# Antibody design against a mycobacterial amidohydrolase

The target was an amidohydrolase family protein from Mycobacterium, possibly a single domain of it. The binder was an antibody Fv.

Target sequence: MIGAGSVEGRALSHPDHDRIWSAFVEHGITPVFHVADQVRIFDDCWYPDDQSGDLVPATEAVFLWVPPALALTDLILHGVFDRHPRLRFGVVELSSAWVPQFLLLLDGASDFTTRLNGKPVAQLSRRPSEYFLEHVRVSSFSYEDPSS

Starting design: VH: DVQLQESGPSLVKPSQTLSLTCSVTGDSIDNDLWSWIRKFPGNRLEYMGYVLLSGSTYYNPSLKSRISITRDTSKNQYYLDLNSVTTEDTATYYCANLDKGYWGQGTLVTVSA VL: DIVLTQSPATLSVTPGNSVSLSCRASQSVKEYLHWYQQKSHESPRLLIKYVDELMSGIPSRFRGRGRGTRFRLSINSVETEDFGMYFCQQYQKNPRTFGGGTKLEIK

Modelled complex:
């Protein structure tokens, strides 16, 4: 299981993490985002008070796709999959309903920011959505098979 | 079992539009690269482009002004339109999902007067 | 476009012998390379993805290796069903491109 948030103020794509990705590839291990185990990434005002006893608040449930989508955007646009072409990620316990719109936004936002800044976000040779489709599997089941 | 099947005319006149349908059975069109590829006489393969479930497309620049790839998820089909064809567009056309290894049987389209 | 050059264009082999097919890219494709087989009157069949990952149902006598600009497909102890065309295909950079193919035929 991997958390979608920052680690000590560094995104997953930070070069210090390349050794971790290389180790996963070397040992044939697929890191997995398990949405039920993600840390809170939104302001506290959006979470119900702890008196409710809810495991997953309804407001948070609508956006369960956001933490893994943010982490995957970071990994793709910073070229991690070009540095580690055999690295794969899973997103489990989440339907794939969010993916078509996410891929559209991923490519569109990348094109938009490239035009705005006059330079590519990264030196990617393929569309960001193509990296997602190659490197990421989304499943509503827990503990997805990493070899698929 | 996922199966892809091309359908459309086998003969098209120059300057017309070549239109093909890929019917997908055994699974739904999902978030993947639903592609068209053609094989020319002499065994040269050319990647033409793809459509995503969202409707977003990629086209080979060699075809960009002439090619359109669309999909209809309610029919579980996707389509190729190639405008302004010439005899150089004579080829066997395949619909495919290259990374999963699903290919249609191919359909020969001849462009001639 | 990235040009893939396959050699030899034709390879004649007696069944039971081993062969090695070459694919050379005009620039690095890293590990984004597939191998396809196409027999007469059939659609291409994906044999190997990501240089060396055999697809389900492909015999272990097929092996891929290489990275960057030089790749090889090896067939250990060729069988009669192995004869046909073999294509490499890169997807490091759009557009995806195919090699010109190697015809594997009986000697």
């Amino acid at each position: 299981m991997i958390g979608a948030g920052s680690v000590e103020g560094r995104a997953l794509s930070h070069p210090d993490h390349d050794r971790i990705w290389s180790a996963f590839v070397e040992h044939g291990i697929t890191p997995v985002f398990h949405v039920a185990d993600q840390v809170r990434i939104f302001d506290d005002c959006w979470y119900p008070d702890d008196q409710s006893g809810d495991l997953v608040p309804a407001t948070e449930a609508v956006f369960l796709w956001v933490p893994p989508a943010l982490a995957l955007t970071d990994l793709i646009l910073h070229g991690v999959f070009d540095r580690h072409p055999r690295l794969r990620f899973g997103v489990v316990e989440l339907s794939s309903a969010w993916v078509p719109q996410f891929l559209l936004l991923l490519d569109g936002a990348s094109d938009f920011t490239t035009r705005l800044n006059g330079k590519p976000v990264a030196q990617l040779s393929r569309r960001p959505s193509e990296y997602f489709l190659e490197h990421v599997r989304v499943s509503s089941f827990s503990y997805e098979d990493p070899s698929s | 079992d996922v199966q892809l099947q091309e359908s459309g005319p086998s003969l098209v006149k120059p300057s017309q539009t070549l239109s093909l349908t890929c019917s997908v059975t055994g699974d739904s069109i999902d978030n993947d690269l639903w592609s068209w590829i053609r094989k020319f006489p002499g065994n040269r393969l050319e990647y033409m482009g793809y459509v995503l479930l969202s409707g977003s497309t990629y086209y080979n620049p060699s075809l960009k002004s002439r090619i359109s790839i669309t999909r209809d998820t309610s029919k579980n089909q996707y389509y190729l339109d190639l405008n302004s064809v010439t005899t150089e567009d004579t080829a066997t056309y395949y619909c495919a999902n290259l990374d999963k290894g699903y290919w249609g049987q191919g359909t020969l389209v001849t462009v001639s007067a | 476009d990235i040009v893939l050059t396959q050699s030899p264009a034709t390879l004649s082999v007696t069944p039971g012998n081993s062969v090695s097919l070459s694919c050379r890219a005009s620039q690095s494709v890293k590990e984004y390379l597939h191998w396809y087989q196409q027999k007469s009157h059939e659609s291409p069949r994906l044999l190997i993805k990501y240089v060396d990952e055999l697809m389900s149902g492909i015999p272990s006598r097929f092996r891929g290796r290489g990275r960057g600009t030089r790749f090889r497909l090896s067939i250990n102890s060729v069988e009669t069903e192995d004869f046909g065309m073999y294509f490499c295909q890169q997807y490091q950079k759009n557009p995806r491109t195919f090699g010109g193919g190697t015809k594997l035929e009986i000697k």

The site spanned helices and adjoining loops, and much of it was charged. The target's loops supplied R86, R88, R126 and R127, while its helices presented acidic D82, E130 and E134 along with nonpolar V99, P100 and L133. Numbering is sequential along each chain and follows no antibody scheme. All structures and binding effects described here were computed, and none was measured.

## Heavy-chain L to K at position 33, light-chain Y to F at position 91

Combining heavy-chain L to K at position 33 with light-chain Y to F at position 91 gave a mutant that ranked lower than the start. Heavy-chain L33 had rested against target E130 and L133, and light-chain Y91 had hydrogen-bonded to target E134. Lysine put a charge at a partly nonpolar contact, and phenylalanine removed a hydroxyl. Either could have hurt, but the mutant could not be placed reliably on the target. Neither edit was kept.

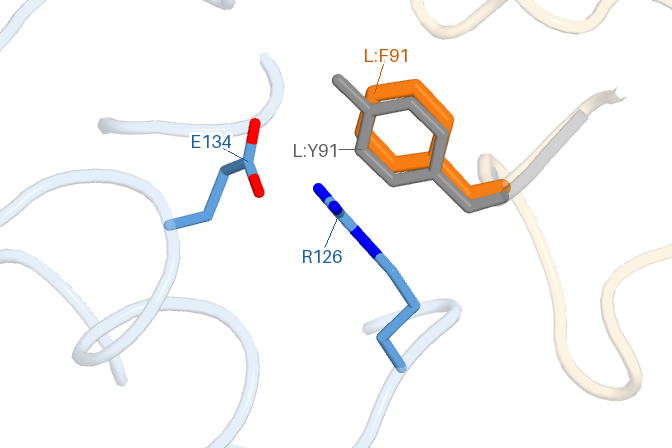
Light-chain Y to F at position 91 beside target R126 and E134, with the old side chain gray, the new one orange and target residues blue. These views use one predicted model apiece and draw its polar contacts as dashes; only those that persist from model to model count as bonds in the text.

## Heavy-chain L to V at position 33 and L to S at position 53

With heavy-chain L to V at position 33 and L to S at position 53, predicted affinity fell, so the starting design stayed. Valine shortened the side chain facing target E130 and L133, while serine replaced a leucine that had grazed target P100. Loss of nonpolar surface was a plausible cause, though there was no dependable pose to confirm it.

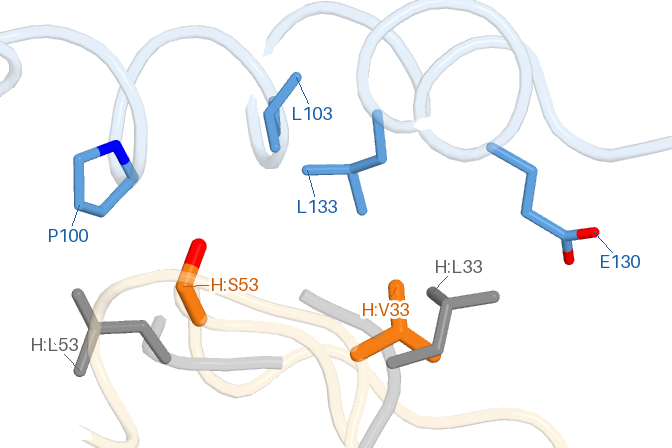
Heavy-chain L to V at position 33 and L to S at position 53, overlaid on the earlier pose near target P100, L103, E130 and L133.

## Heavy-chain L to V at position 33

On its own, heavy-chain L to V at position 33 was disfavored by the calculation and dropped. Its binding geometry was again uncertain, but this edit alone was enough to lower the ranking. Valine is hydrophobic like leucine, yet shorter and branched nearer the backbone, so it may have failed to reach target E130 and L133.

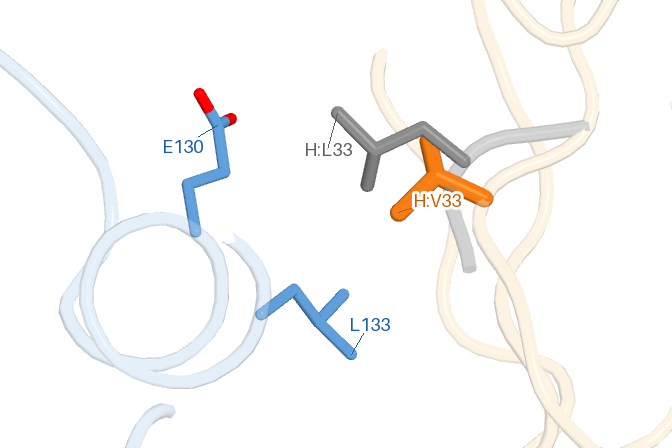
Heavy-chain L to V at position 33, overlaid on the earlier pose near target E130 and L133.

## Heavy-chain D to R and light-chain Y to R, both at position 32

Heavy-chain D to R at position 32 was paired with light-chain Y to R at position 32, and predicted affinity rose. Light-chain R32 preserved the tyrosine's hydrogen bond to the backbone of target F81, and added salt bridges to D82 and E134 and a hydrogen bond to H135. Bridging two acids probably outweighed its closeness to positive target R126. Heavy-chain R32 made no lasting contact.

Nearby, target R127 traded hydrogen bonds with heavy-chain S56 and T57 for packing with Y58, and light-chain K30 lost its salt bridge to target D82. The contacts pointed toward the light-chain edit, but its effect was not isolated. Both edits were carried forward.

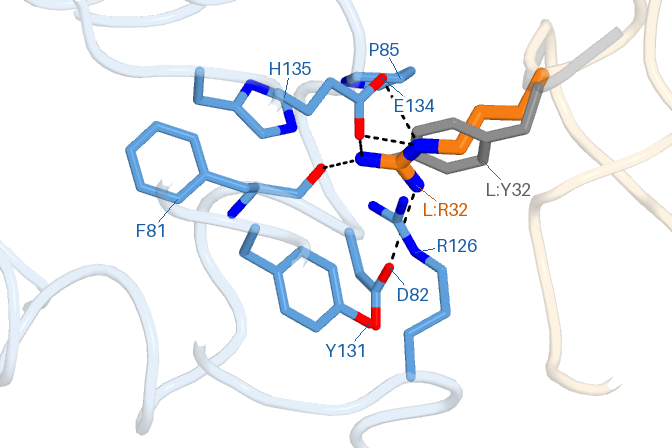
Light-chain Y to R at position 32 among target F81, D82, R126, E134 and H135.

## Light-chain Q to H at position 92

The mutant with light-chain Q to H at position 92 ranked higher and became the best design so far. Both residues made a backbone hydrogen bond to target S125. Light-chain K30 gained packing against target P85, but other contacts disappeared, including the hydrogen bond from light-chain Y50 to target R88. These shifts did not explain the gain.

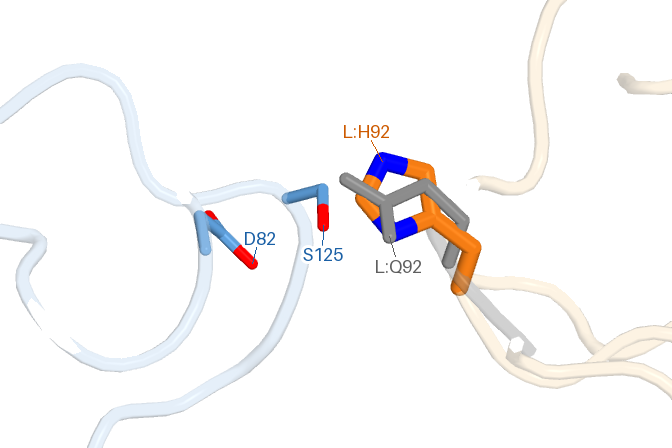
Light-chain Q to H at position 92 near target D82 and S125.

## Heavy-chain D to I at position 99

Heavy-chain D to I at position 99 lowered predicted affinity and was set aside. The aspartate, in CDR-H3, had no persistent target contact, and isoleucine only brushed target L133. Heavy-chain S56 regained its hydrogen bond to target R127, so the contacts offered no clear reason for the decline.

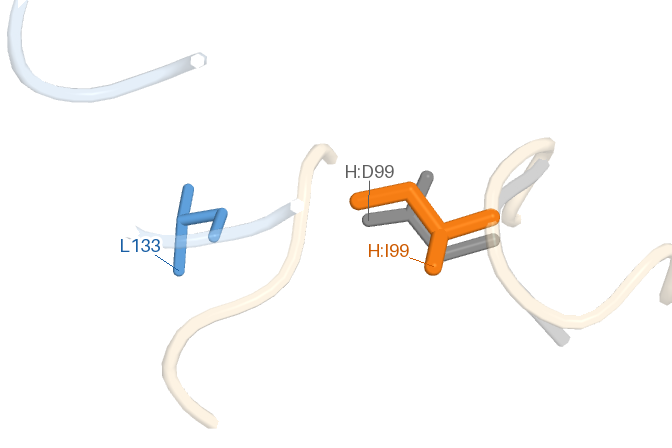
Heavy-chain D to I at position 99 near target L133.

## Heavy-chain L to D at position 33, light-chain R to G at position 32

Heavy-chain L to D at position 33 together with light-chain R to G at position 32 was strongly disfavored by the calculation, and both were discarded. No trustworthy pose emerged. Glycine removed the side chain that had bridged target D82 and E134, while aspartate put a negative charge where leucine had touched target E130. Lost attraction and new repulsion may both have contributed.

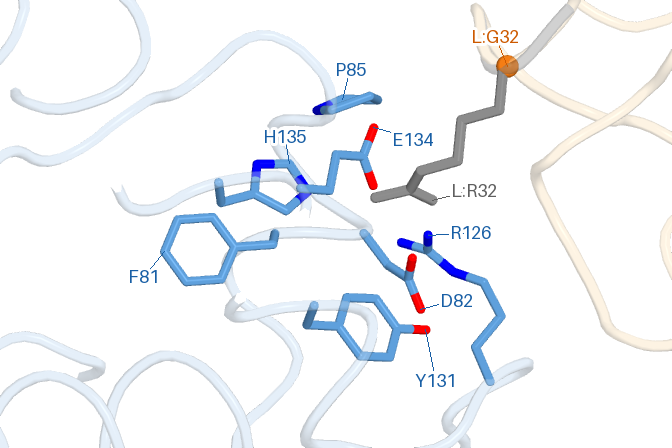
Light-chain R to G at position 32, overlaid on the earlier pose near target F81, D82, R126, E134 and H135.

## Heavy-chain T to A at position 57 and Y to T at position 58

Heavy-chain T to A at position 57 and Y to T at position 58 left predicted affinity essentially unchanged, and the pair was not adopted. Both CDR-H2 positions faced target R127. Alanine gave up a marginal contact, and threonine retained little of the tyrosine's packing. Light-chain R96 also lost a salt bridge to target E130. Apparently these contacts were dispensable here, or their loss was offset.

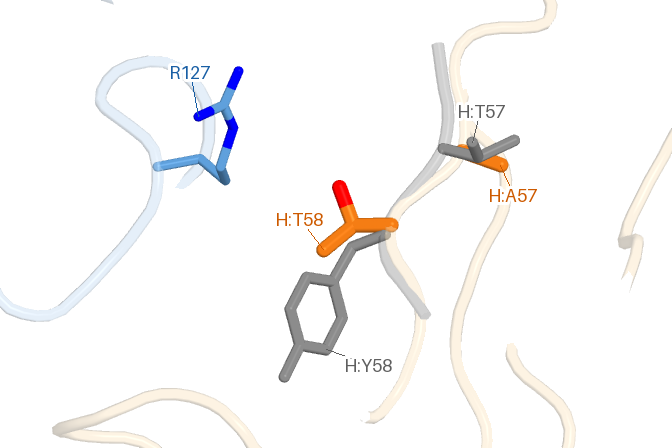
Heavy-chain T to A at position 57 and Y to T at position 58 beside target R127.

## Light-chain H to I at position 92 and N to L at position 94

With light-chain H to I at position 92 and N to L at position 94, the mutant ranked below the best design so far and was dropped. Both positions held their backbone hydrogen bonds to target S125. Leucine lay against target R126, R127 and E130, but lost asparagine's hydrogen bond to E130. Covering such a charged patch with nonpolar side chains may have displaced water without supplying new polar partners.

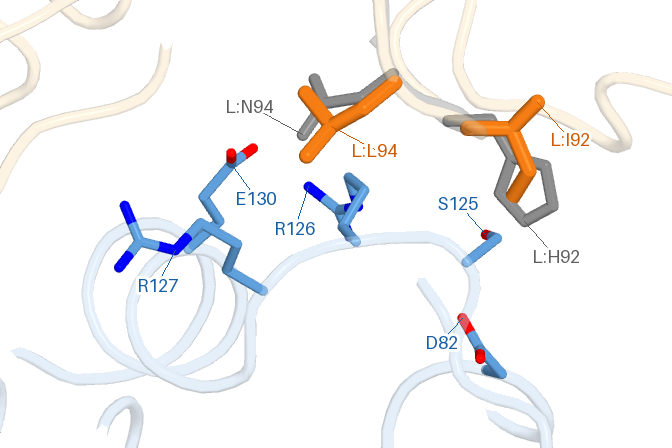
Light-chain H to I at position 92 and N to L at position 94 near target D82, S125, R126, R127 and E130.

## Heavy-chain R to K at position 32

Heavy-chain R to K at position 32 ranked about level with the best design so far, so arginine stayed. Arginine had at most skimmed target L133, and lysine found no stable partner. This fitted a CDR-H1 position at the margin of the interface.

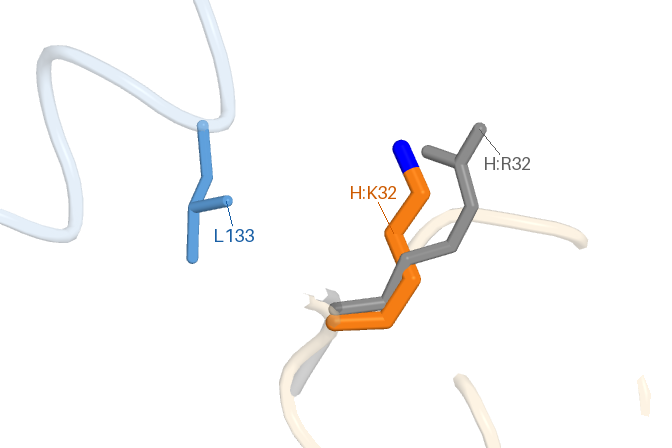
Heavy-chain R to K at position 32 near target L133.

## Heavy-chain L to I at position 52, light-chain R to Y at position 32

When heavy-chain L to I at position 52 accompanied light-chain R to Y at position 32, predicted affinity fell sharply. Neither edit was retained, and the mutant's pose was unresolved. The restored tyrosine could not form arginine's salt bridges to target D82 and E134, a likely cost. However, heavy-chain L52 had lightly touched target S129 and L133, and altered branching there could also have mattered.

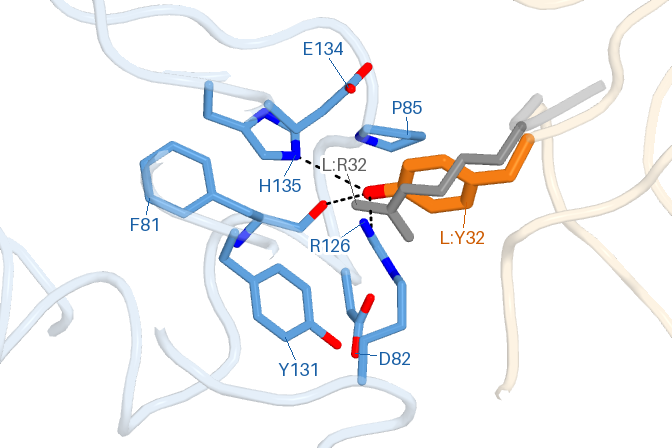
Light-chain R to Y at position 32 among target F81, D82, R126, E134 and H135.

## Light-chain Y to E at position 91 and N to S at position 94

Light-chain Y to E at position 91 with N to S at position 94 was favored by the calculation, and both CDR-L3 edits were kept. Glutamate gave up the tyrosine's packing and hydrogen bond with target E134 and made a backbone hydrogen bond to R126. Serine kept the backbone pairing with target S125 but lost the bond to E130.

Meanwhile, light-chain Y50 gained hydrogen bonds to target R88 and E134, and light-chain R32 settled against target P85. The smaller side chains may have let these neighbors fit more closely.

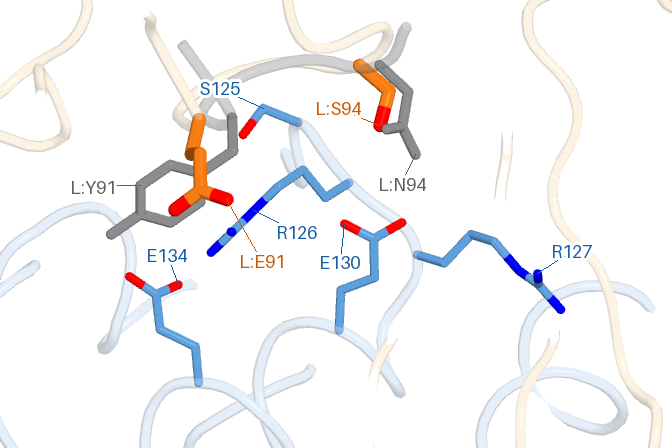
Light-chain Y to E at position 91 and N to S at position 94 near target S125, R126, R127, E130 and E134.

## Heavy-chain R to D at position 32, T to A at position 57 and D to I at position 99

A mutant combining heavy-chain R to D at position 32, T to A at position 57 and D to I at position 99 ranked higher, and all three were carried forward. I99 now packed against target L133, which the restored aspartate just grazed. Alanine maintained the backbone hydrogen bond to target R127, which needed no threonine hydroxyl.

The added nonpolar contact may have helped. Yet the same isoleucine edit had been disfavored alone in an earlier design, so any benefit presumably depended on its companion edits or the altered light chain.

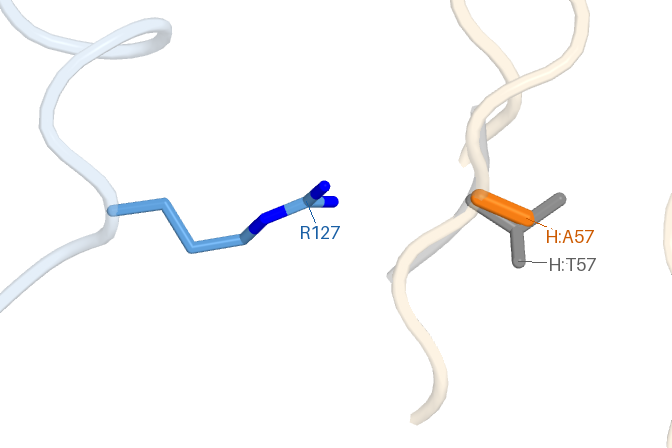
Heavy-chain T to A at position 57 beside target R127.

## Heavy-chain S to M at position 54, light-chain E to D at position 31 and Y to H at position 50

Heavy-chain S to M at position 54, with light-chain E to D at position 31 and Y to H at position 50, ranked far lower and was discarded. Light-chain E31 had formed a salt bridge with target R86, and light-chain Y50 had engaged target R86, R88 and E134. Their shorter replacements may have fallen out of reach, while methionine may have crowded target L104, which serine had touched. Without a reliable pose, these explanations remained tentative.

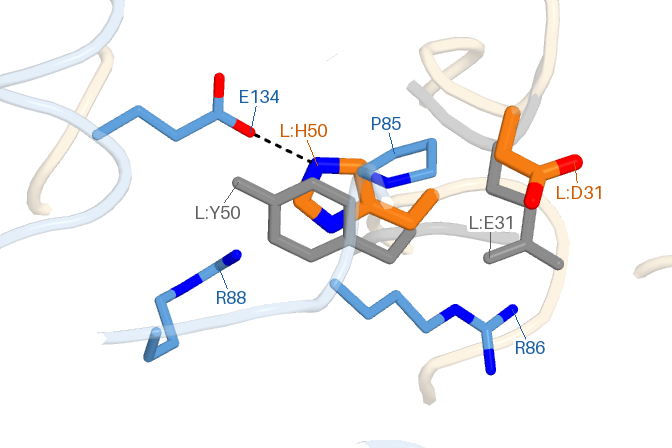
Light-chain E to D at position 31 and Y to H at position 50 near target P85, R86, R88 and E134.

## The final design and what the target wants

The best design overall carried heavy-chain A57 and I99 and light-chain R32, E91, H92 and S94. It ranked far higher than the start, and its interface was predicted with moderate confidence.

Final design: VH: DVQLQESGPSLVKPSQTLSLTCSVTGDSIDNDLWSWIRKFPGNRLEYMGYVLLSGSAYYNPSLKSRISITRDTSKNQYYLDLNSVTTEDTATYYCANLIKGYWGQGTLVTVSA VL: DIVLTQSPATLSVTPGNSVSLSCRASQSVKERLHWYQQKSHESPRLLIKYVDELMSGIPSRFRGRGRGTRFRLSINSVETEDFGMYFCQQEHKSPRTFGGGTKLEIK

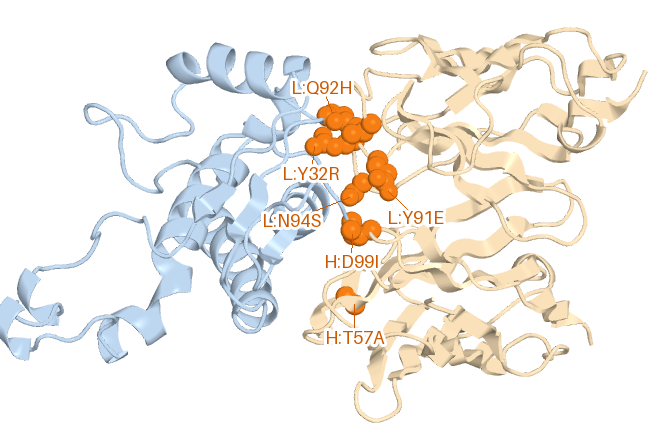
The final complex, with the target pale blue, the binder pale orange and side chains that differ from the start as orange spheres.

The predictions favored a light chain that complemented the target's charges. That meant arginine at position 32 between target D82 and E134, acids at positions 31, 52 and 53 around target R86, and tyrosine at position 50 against target R88 and E134. Light-chain positions 91, 92 and 94 held target S125 and R126 through backbone bonds and did best with polar glutamate, histidine and serine, although that glutamate lay near the like-charged target E134. Of the retained edits, only the histidine was favored in isolation.

On the heavy chain, the predictions favored leucine at position 33 and, in the final context, isoleucine at position 99 against target L133. Heavy-chain Y50, never edited, hydrogen-bonded to target R127 and E130, while heavy-chain positions 32, 57 and 58 appeared tolerant.

The calculations argued against shortening heavy-chain L33. With less certainty, because the edits came in groups, they also argued against charging that position, removing light-chain R32, making light-chain positions 92 and 94 hydrophobic, or shortening light-chain E31 and Y50.